The site on this KTSC domain-containing protein from Sporomusaceae posed a problem of mixed chemistry. Its loops and strands offered backbone groups that needed hydrogen-bond partners, set among prolines and aromatic rings that suited nonpolar contact, with a charged arginine alongside. The binder was an antibody Fv, with its heavy chain (HC) and light chain (LC) each numbered sequentially. Every structure and binding effect here was a model's plausible guess, and none was measured.

Target sequence: MDKTQNNLKRFSNISYNPTTYVLVITFEDGSSHRHPGISQTTHDALISAPSPEQYYQEQLEKIYPFQKVVK

Starting antibody: VH: EVQLQQSGAELVRAGSSVKMSCKASGYTFTDYEMNWVKQRPGQGLEWIGYIHPKNGNPKYNEKFKGKTTLTVDKSSSTAYMQLRSLTSEDSAVYFCARGLDPSYMFYLAYWGQGTTLTVSS VL: DISMTQGTSSLSARLGDRVTISCRASQDIYNFLNWYQQKPDGTVSLLIYYASKLASGVPSRFSGSGSGTDYSLTISTLEQEDIATYFCQQYDGFPRTFGGGTKLEIK

Co-folded model of the target and the binder:
Amino acid sequence: MDKTQNNLKRFSNISYNPTTYVLVITFEDGSSHRHPGISQTTHDALISAPSPEQYYQEQLEKIYPFQKVVK
Amino acid sequence: EVQLQQSGAELVRAGSSVKMSCKASGYTFTDYEMNWVKQRPGQGLEWIGYIHPKNGNPKYNEKFKGKTTLTVDKSSSTAYMQLRSLTSEDSAVYFCARGLDPSYMFYLAYWGQGTTLTVSS
Amino acid sequence: DISMTQGTSSLSARLGDRVTISCRASQDIYNFLNWYQQKPDGTVSLLIYYASKLASGVPSRFSGSGSGTDYSLTISTLEQEDIATYFCQQYDGFPRTFGGGTKLEIK
Repeated sequence: MDKTQNNLKRFSNISYNPTTYVLVITFEDGSSHRHPGISQTTHDALISAPSPEQYYQEQLEKIYPFQKVVK
Repeated sequence: EVQLQQSGAELVRAGSSVKMSCKASGYTFTDYEMNWVKQRPGQGLEWIGYIHPKNGNPKYNEKFKGKTTLTVDKSSSTAYMQLRSLTSEDSAVYFCARGLDPSYMFYLAYWGQGTTLTVSS
Repeated sequence: DISMTQGTSSLSARLGDRVTISCRASQDIYNFLNWYQQKPDGTVSLLIYYASKLASGVPSRFSGSGSGTDYSLTISTLEQEDIATYFCQQYDGFPRTFGGGTKLEIK
């Protein structure tokens, strides 16, 4: 199996507030990454990507800071 | 080279309005939000709000809602800030500032030289 | 609003000194904090983002540290060109807010 498919945590939810620029990615294990400061254009690119999980890992998670939130 | 050229100093009477400008060059004006920041003499900075030139939609710090109006003119690559019902509390230097890149909003990397506003009674 | 406190409004130091400027947030801000430098002529530039990352072109004598509510900017060896006012700014909460600034002067 391709390691990118097995290494990609699947999203259970994508939440974006265009007024505060806060992106919250929630994973199937219940953990979340909170990114303040993400532009609406970047959020739109994420949700339109062929693989939003791969886009997130490569274009956001590795580049822009986030607070890890565990529930 | 990114440059933000602000309009000159203003001396105005309390109760009036003023409109100041921020002319952008060296980049694609419509790709980046324009932020405005207030600095009172000898004090810290306050973020006023921003406007995205592509759609002209402003967002404001609640503290400045009703005081300020942010607009843009895409054809001249110029952002404007209007302040109404001026009081001495509005005497400050006002900066325009652009973010570092289009994806991330809060790293204000490029600043104008500031416009000094003095409100007389 | 998250308030940002810079407990020292003015600081004097000698050339070559190690200088530390403090900033405290009213709540955890999770390293979502920037530092700005304002030169005496009014010019403002970004120094540090995400608490500790140097902006492009910033000399390595500048560093940022801290976590939670307490953050610091350090200049390891003070130079004449470092005469400026330094502001912290949080972007964890809306609206983003700035500290009151610390004016740095050379004795």

In the starting model, the HC CDR-H3 loop ran along target Gly37 to Ser39, while the LC met the target around Arg34, Pro36 and Pro65 to Gln67. This design served as the initial running best, and each mutant was built on and compared with the running best of the moment.

The first mutant had tryptophan in place of HC Phe106, leucine in place of LC Tyr30 and serine in place of LC Phe94. Computed binding went down. The tryptophan kept contact with target Gly37 but lost Tyr21, and the small serine only grazed target Thr20, where phenylalanine had rested. Leucine still met target Gln67. HC Tyr104 also lost its hydrogen bond to the target Pro36 backbone. Thinner packing may have contributed, but no single mutation could be blamed.

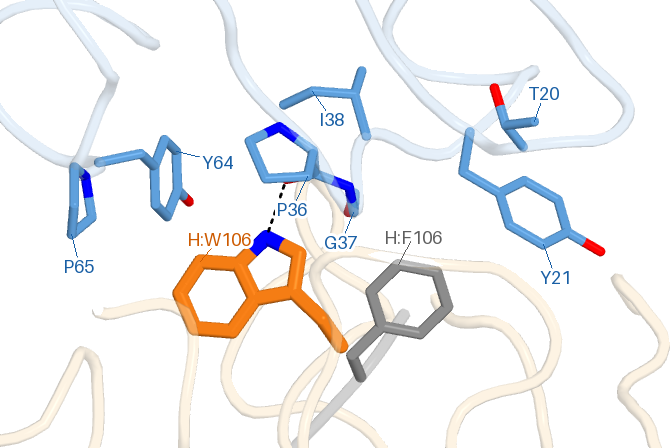
Tryptophan in place of HC Phe106 near target Tyr21 and Gly37, with the old side chain gray, the new one orange and target residues blue. Each close-up shows one of several predicted models, with close polar atoms joined by dashes; only those that persist from model to model count as bonds in the text.

With phenylalanine in place of HC Tyr104, tyrosine in place of LC Phe32 and serine in place of LC Tyr50, the next mutant came out far behind in the prediction. It could not be placed reliably on the target, so its contacts were unknown. Originally, HC Tyr104 had bonded to the target Pro36 backbone, and both LC rings had lain against target Pro65.

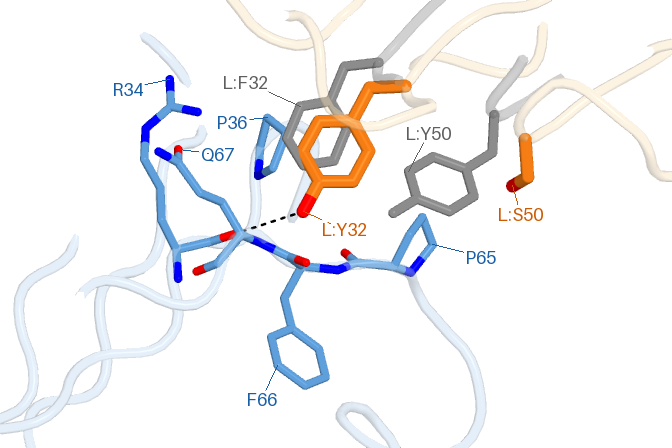
Tyrosine in place of LC Phe32 and serine in place of LC Tyr50, with target Pro36, Pro65 and Gln67.

Phenylalanine in place of both HC Pro102 and LC Tyr30, together with leucine in place of LC Tyr91, sent computed binding down. The contacts did not explain why. HC position 102 kept its backbone bond to target Ser39, LC position 30 stayed against target Gln67, and LC position 91 still only brushed target Pro36.

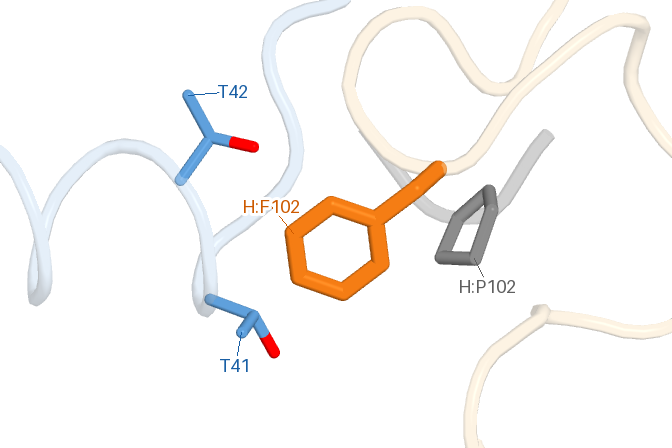
Phenylalanine in place of HC Pro102, with target Thr41 and Thr42.

Tyrosine in place of LC Phe94, in CDR-L3, left computed binding about level. The new ring spread its contact from target Thr20 to Thr19 and Tyr21, but touching more residues brought no evident benefit. The running best stayed as it was.

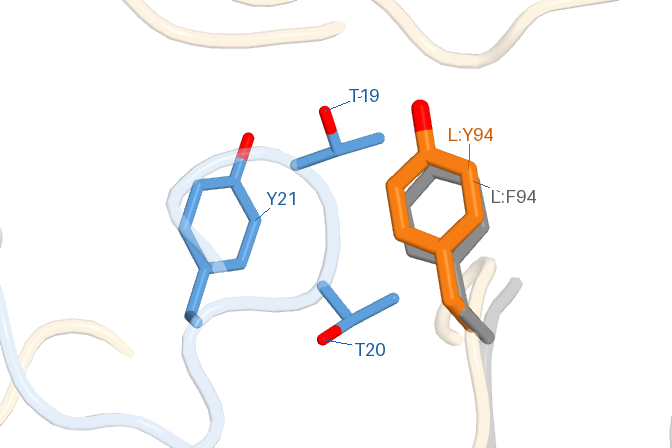
Tyrosine in place of LC Phe94, with target Thr19, Thr20 and Tyr21.

Glutamate in place of HC Tyr104, methionine in place of LC Phe32 and glutamine in place of LC Asp92 put the prediction far behind. No dependable model of the complex emerged. The mutations removed rings from the interface along with the charge that had paired with target Arg34, and their separate costs could not be told apart.

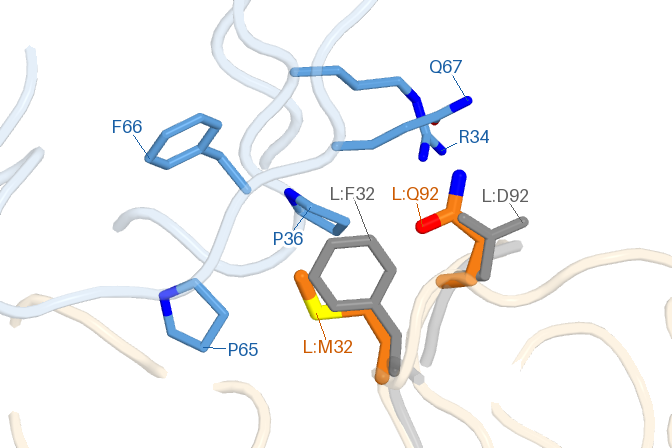
Methionine in place of LC Phe32 and glutamine in place of LC Asp92, laid onto the earlier design's pose beside target Arg34, Pro36 and Pro65.

Computed binding went down with glutamate in place of LC Asp92. The salt bridge to target Arg34 survived, but the backbone hydrogen bond to that residue did not. Charge alone was apparently insufficient, and the shorter aspartate may have allowed a spacing that suited both interactions.

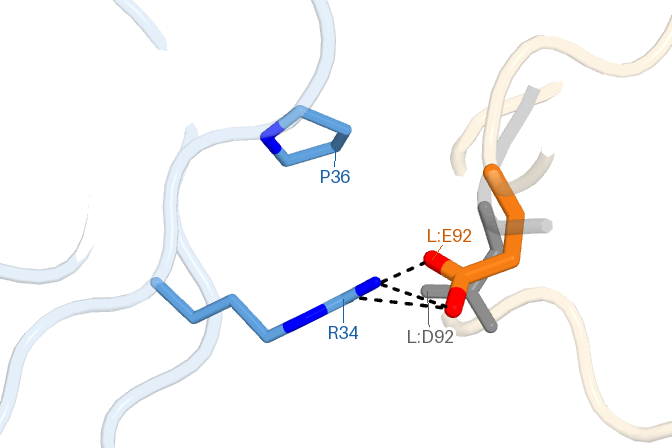
Glutamate in place of LC Asp92, with target Arg34 and Pro36.

Tyrosine in place of LC Phe32, now on its own, came out far behind in the prediction. The antibody again had no trustworthy placement. The original CDR-L1 ring had nestled against target Pro36, Pro65, Phe66 and Gln67, a patch that perhaps had neither room nor a partner for an added hydroxyl. This mutation could have sufficed to explain the earlier three-mutation result that included it.

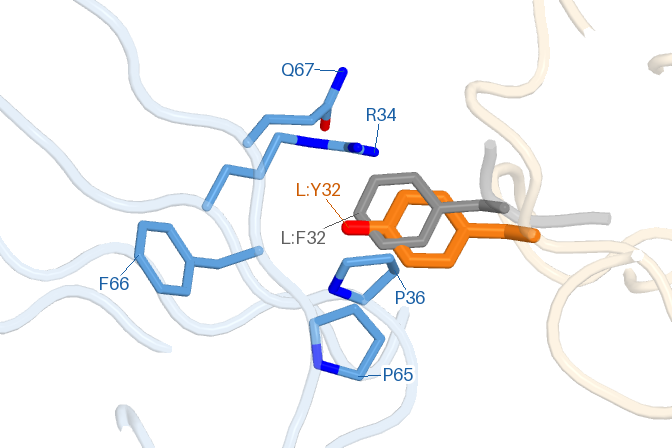
Tyrosine in place of LC Phe32, with target Pro36, Pro65, Phe66 and Gln67.

Lysine in place of LC Phe32 drove computed binding sharply down. Its docking was too uncertain to yield contacts. A flexible, charged chain was presumably a poor substitute for a flat ring against the target's prolines, consistent with a snug, largely nonpolar site.

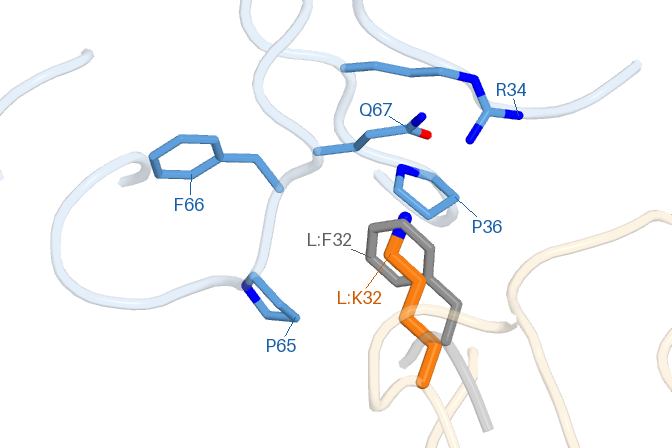
Lysine in place of LC Phe32, with target Pro36, Pro65, Phe66 and Gln67.

With valine in place of HC Ser103, the prediction scarcely moved. The hydrogen bond to target Thr42 disappeared, while packing against Thr42 and Tyr64 and the backbone-to-backbone bond with Ser39 remained. HC Tyr104 gained contact with target Pro65. The serine hydroxyl seemed dispensable, or its loss was offset by packing, and serine was retained.

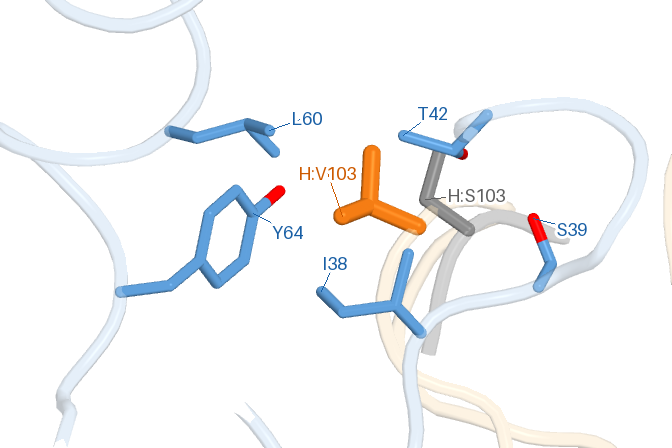
Valine in place of HC Ser103, with target Ser39, Thr42 and Tyr64.

Arginine in place of HC Lys59, in CDR-H2, made no appreciable difference to computed binding. Lysine had just skimmed target Pro18, and arginine skimmed Pro18 and Thr19. Exchanging positive side chains at the rim probably changed little, and lysine stayed.

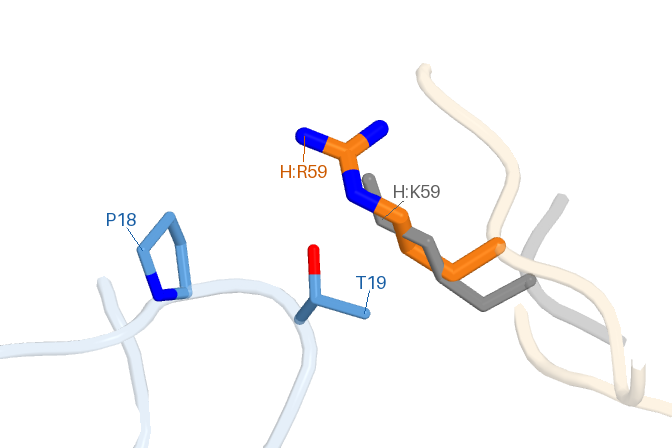
Arginine in place of HC Lys59, with target Pro18 and Thr19.

Tryptophan in place of HC Tyr104 came out roughly even in the prediction. It too hydrogen-bonded to the target Pro36 backbone and lay against Gly37 and Tyr64, while trading Ile38 for Pro65. Either aromatic hydrogen-bond donor appeared to suit the position, and the mutation was not carried forward.

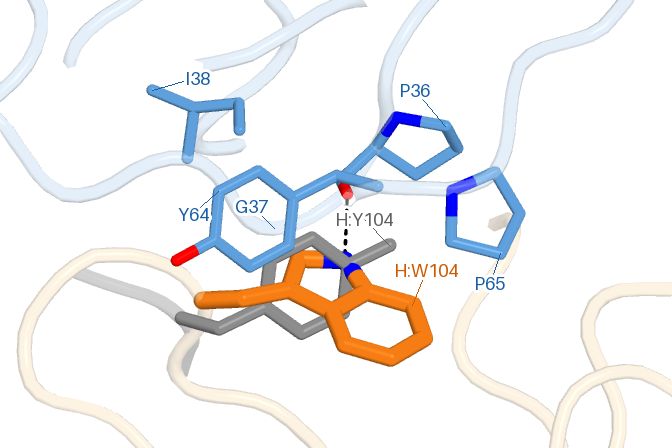
Tryptophan in place of HC Tyr104, with target Pro36, Ile38, Tyr64 and Pro65.

The next mutant combined isoleucine in place of HC Met105, asparagine in place of HC Phe106 and valine in place of LC Gly93. Computed binding went up, making it the running best. Isoleucine preserved methionine's packing against target Tyr21, Gly37 and Ser39, as well as the backbone bond to Gly37. Asparagine gave up the ring's contacts with target Tyr21 and Gly37 and bonded to the Pro36 backbone, which HC Tyr104 released. Like glycine, valine made no lasting contact with the target. The exchange of hydrogen-bond partners may have helped, but the credit belonged to the set.

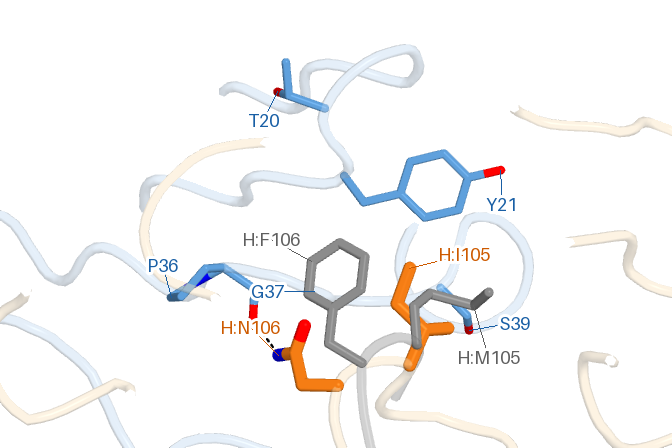
Isoleucine in place of HC Met105 and asparagine in place of HC Phe106, with target Tyr21, Pro36 and Gly37.

Phenylalanine in place of LC Tyr91 came out far ahead in the prediction and became the running best. Both rings packed against target Pro36, and the visible change lay in HC Tyr104. It left target Gly37, settled against Pro65 and hydrogen-bonded to that residue's backbone. Removing the LC hydroxyl may have eased crowding or avoided burying a polar group, letting the neighboring loop fit better.

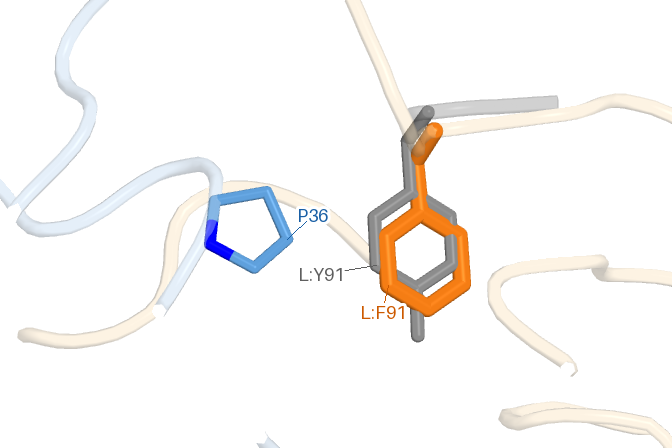
Phenylalanine in place of LC Tyr91, with target Pro36.

With proline in place of HC Ser103, computed binding went down steeply. Proline packed against target Ile38, Thr42 and Tyr64, but the hydrogen bonds to Ser39 and Thr42 were gone. HC Pro102 also lost its bond to target Ser39, and HC Asp101 lost the bond and packing it had with target Tyr64. Valine had been tolerated without a hydroxyl, so the likely cause was proline's missing backbone NH and its constraint on the loop.

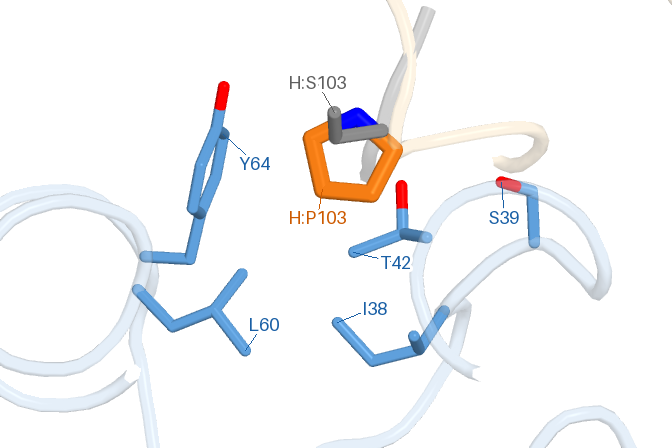
Proline in place of HC Ser103, with target Ile38, Ser39, Thr42 and Tyr64.

Phenylalanine in place of HC Tyr50 brought computed binding up, and this mutant became the running best. The CDR-H2 ring still lay against target Tyr21, and HC Lys59 gained a hydrogen bond to the target Thr19 backbone. The starting design's hydrogen bond from HC Tyr50 to target Tyr21 had already lapsed, so the hydroxyl was probably expendable.

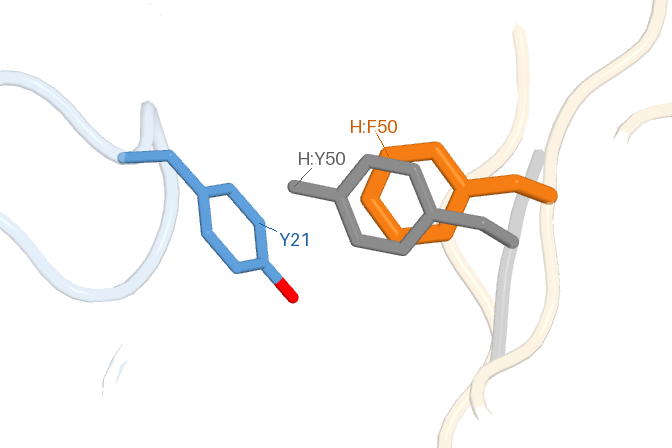
Phenylalanine in place of HC Tyr50, with target Tyr21.

That mutant was the best overall, with a confidently modelled interface and predicted binding far above the start. It carried HC Phe50, Ile105 and Asn106, and LC Phe91 and Val93.

Final antibody: VH: EVQLQQSGAELVRAGSSVKMSCKASGYTFTDYEMNWVKQRPGQGLEWIGFIHPKNGNPKYNEKFKGKTTLTVDKSSSTAYMQLRSLTSEDSAVYFCARGLDPSYINYLAYWGQGTTLTVSS VL: DISMTQGTSSLSARLGDRVTISCRASQDIYNFLNWYQQKPDGTVSLLIYYASKLASGVPSRFSGSGSGTDYSLTISTLEQEDIATYFCQQFDVFPRTFGGGTKLEIK

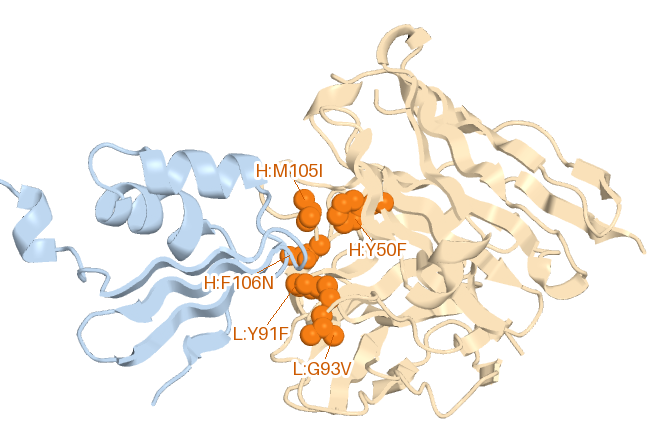
The whole final complex, with the target pale blue, the antibody pale orange and side chains that differ from the start as orange spheres.

The predictions favored a CDR-H3 backbone that bonded to target Gly37 and Ser39, with a small residue such as serine or valine at HC 103 and an aromatic hydrogen-bond donor at HC 104. Nonpolar HC Ile105 against target Tyr21 and polar HC Asn106 at the Pro36 backbone were favored as part of a set with LC Val93. Phenylalanine was preferred to tyrosine at LC 32 and LC 91, around the target's prolines, and at HC 50, against target Tyr21. Target Arg34 was best served by the short acid LC Asp92. The changes to avoid, by these predictions, were a hydroxyl or positive charge at LC 32, a longer acid at LC 92 and proline at HC 103.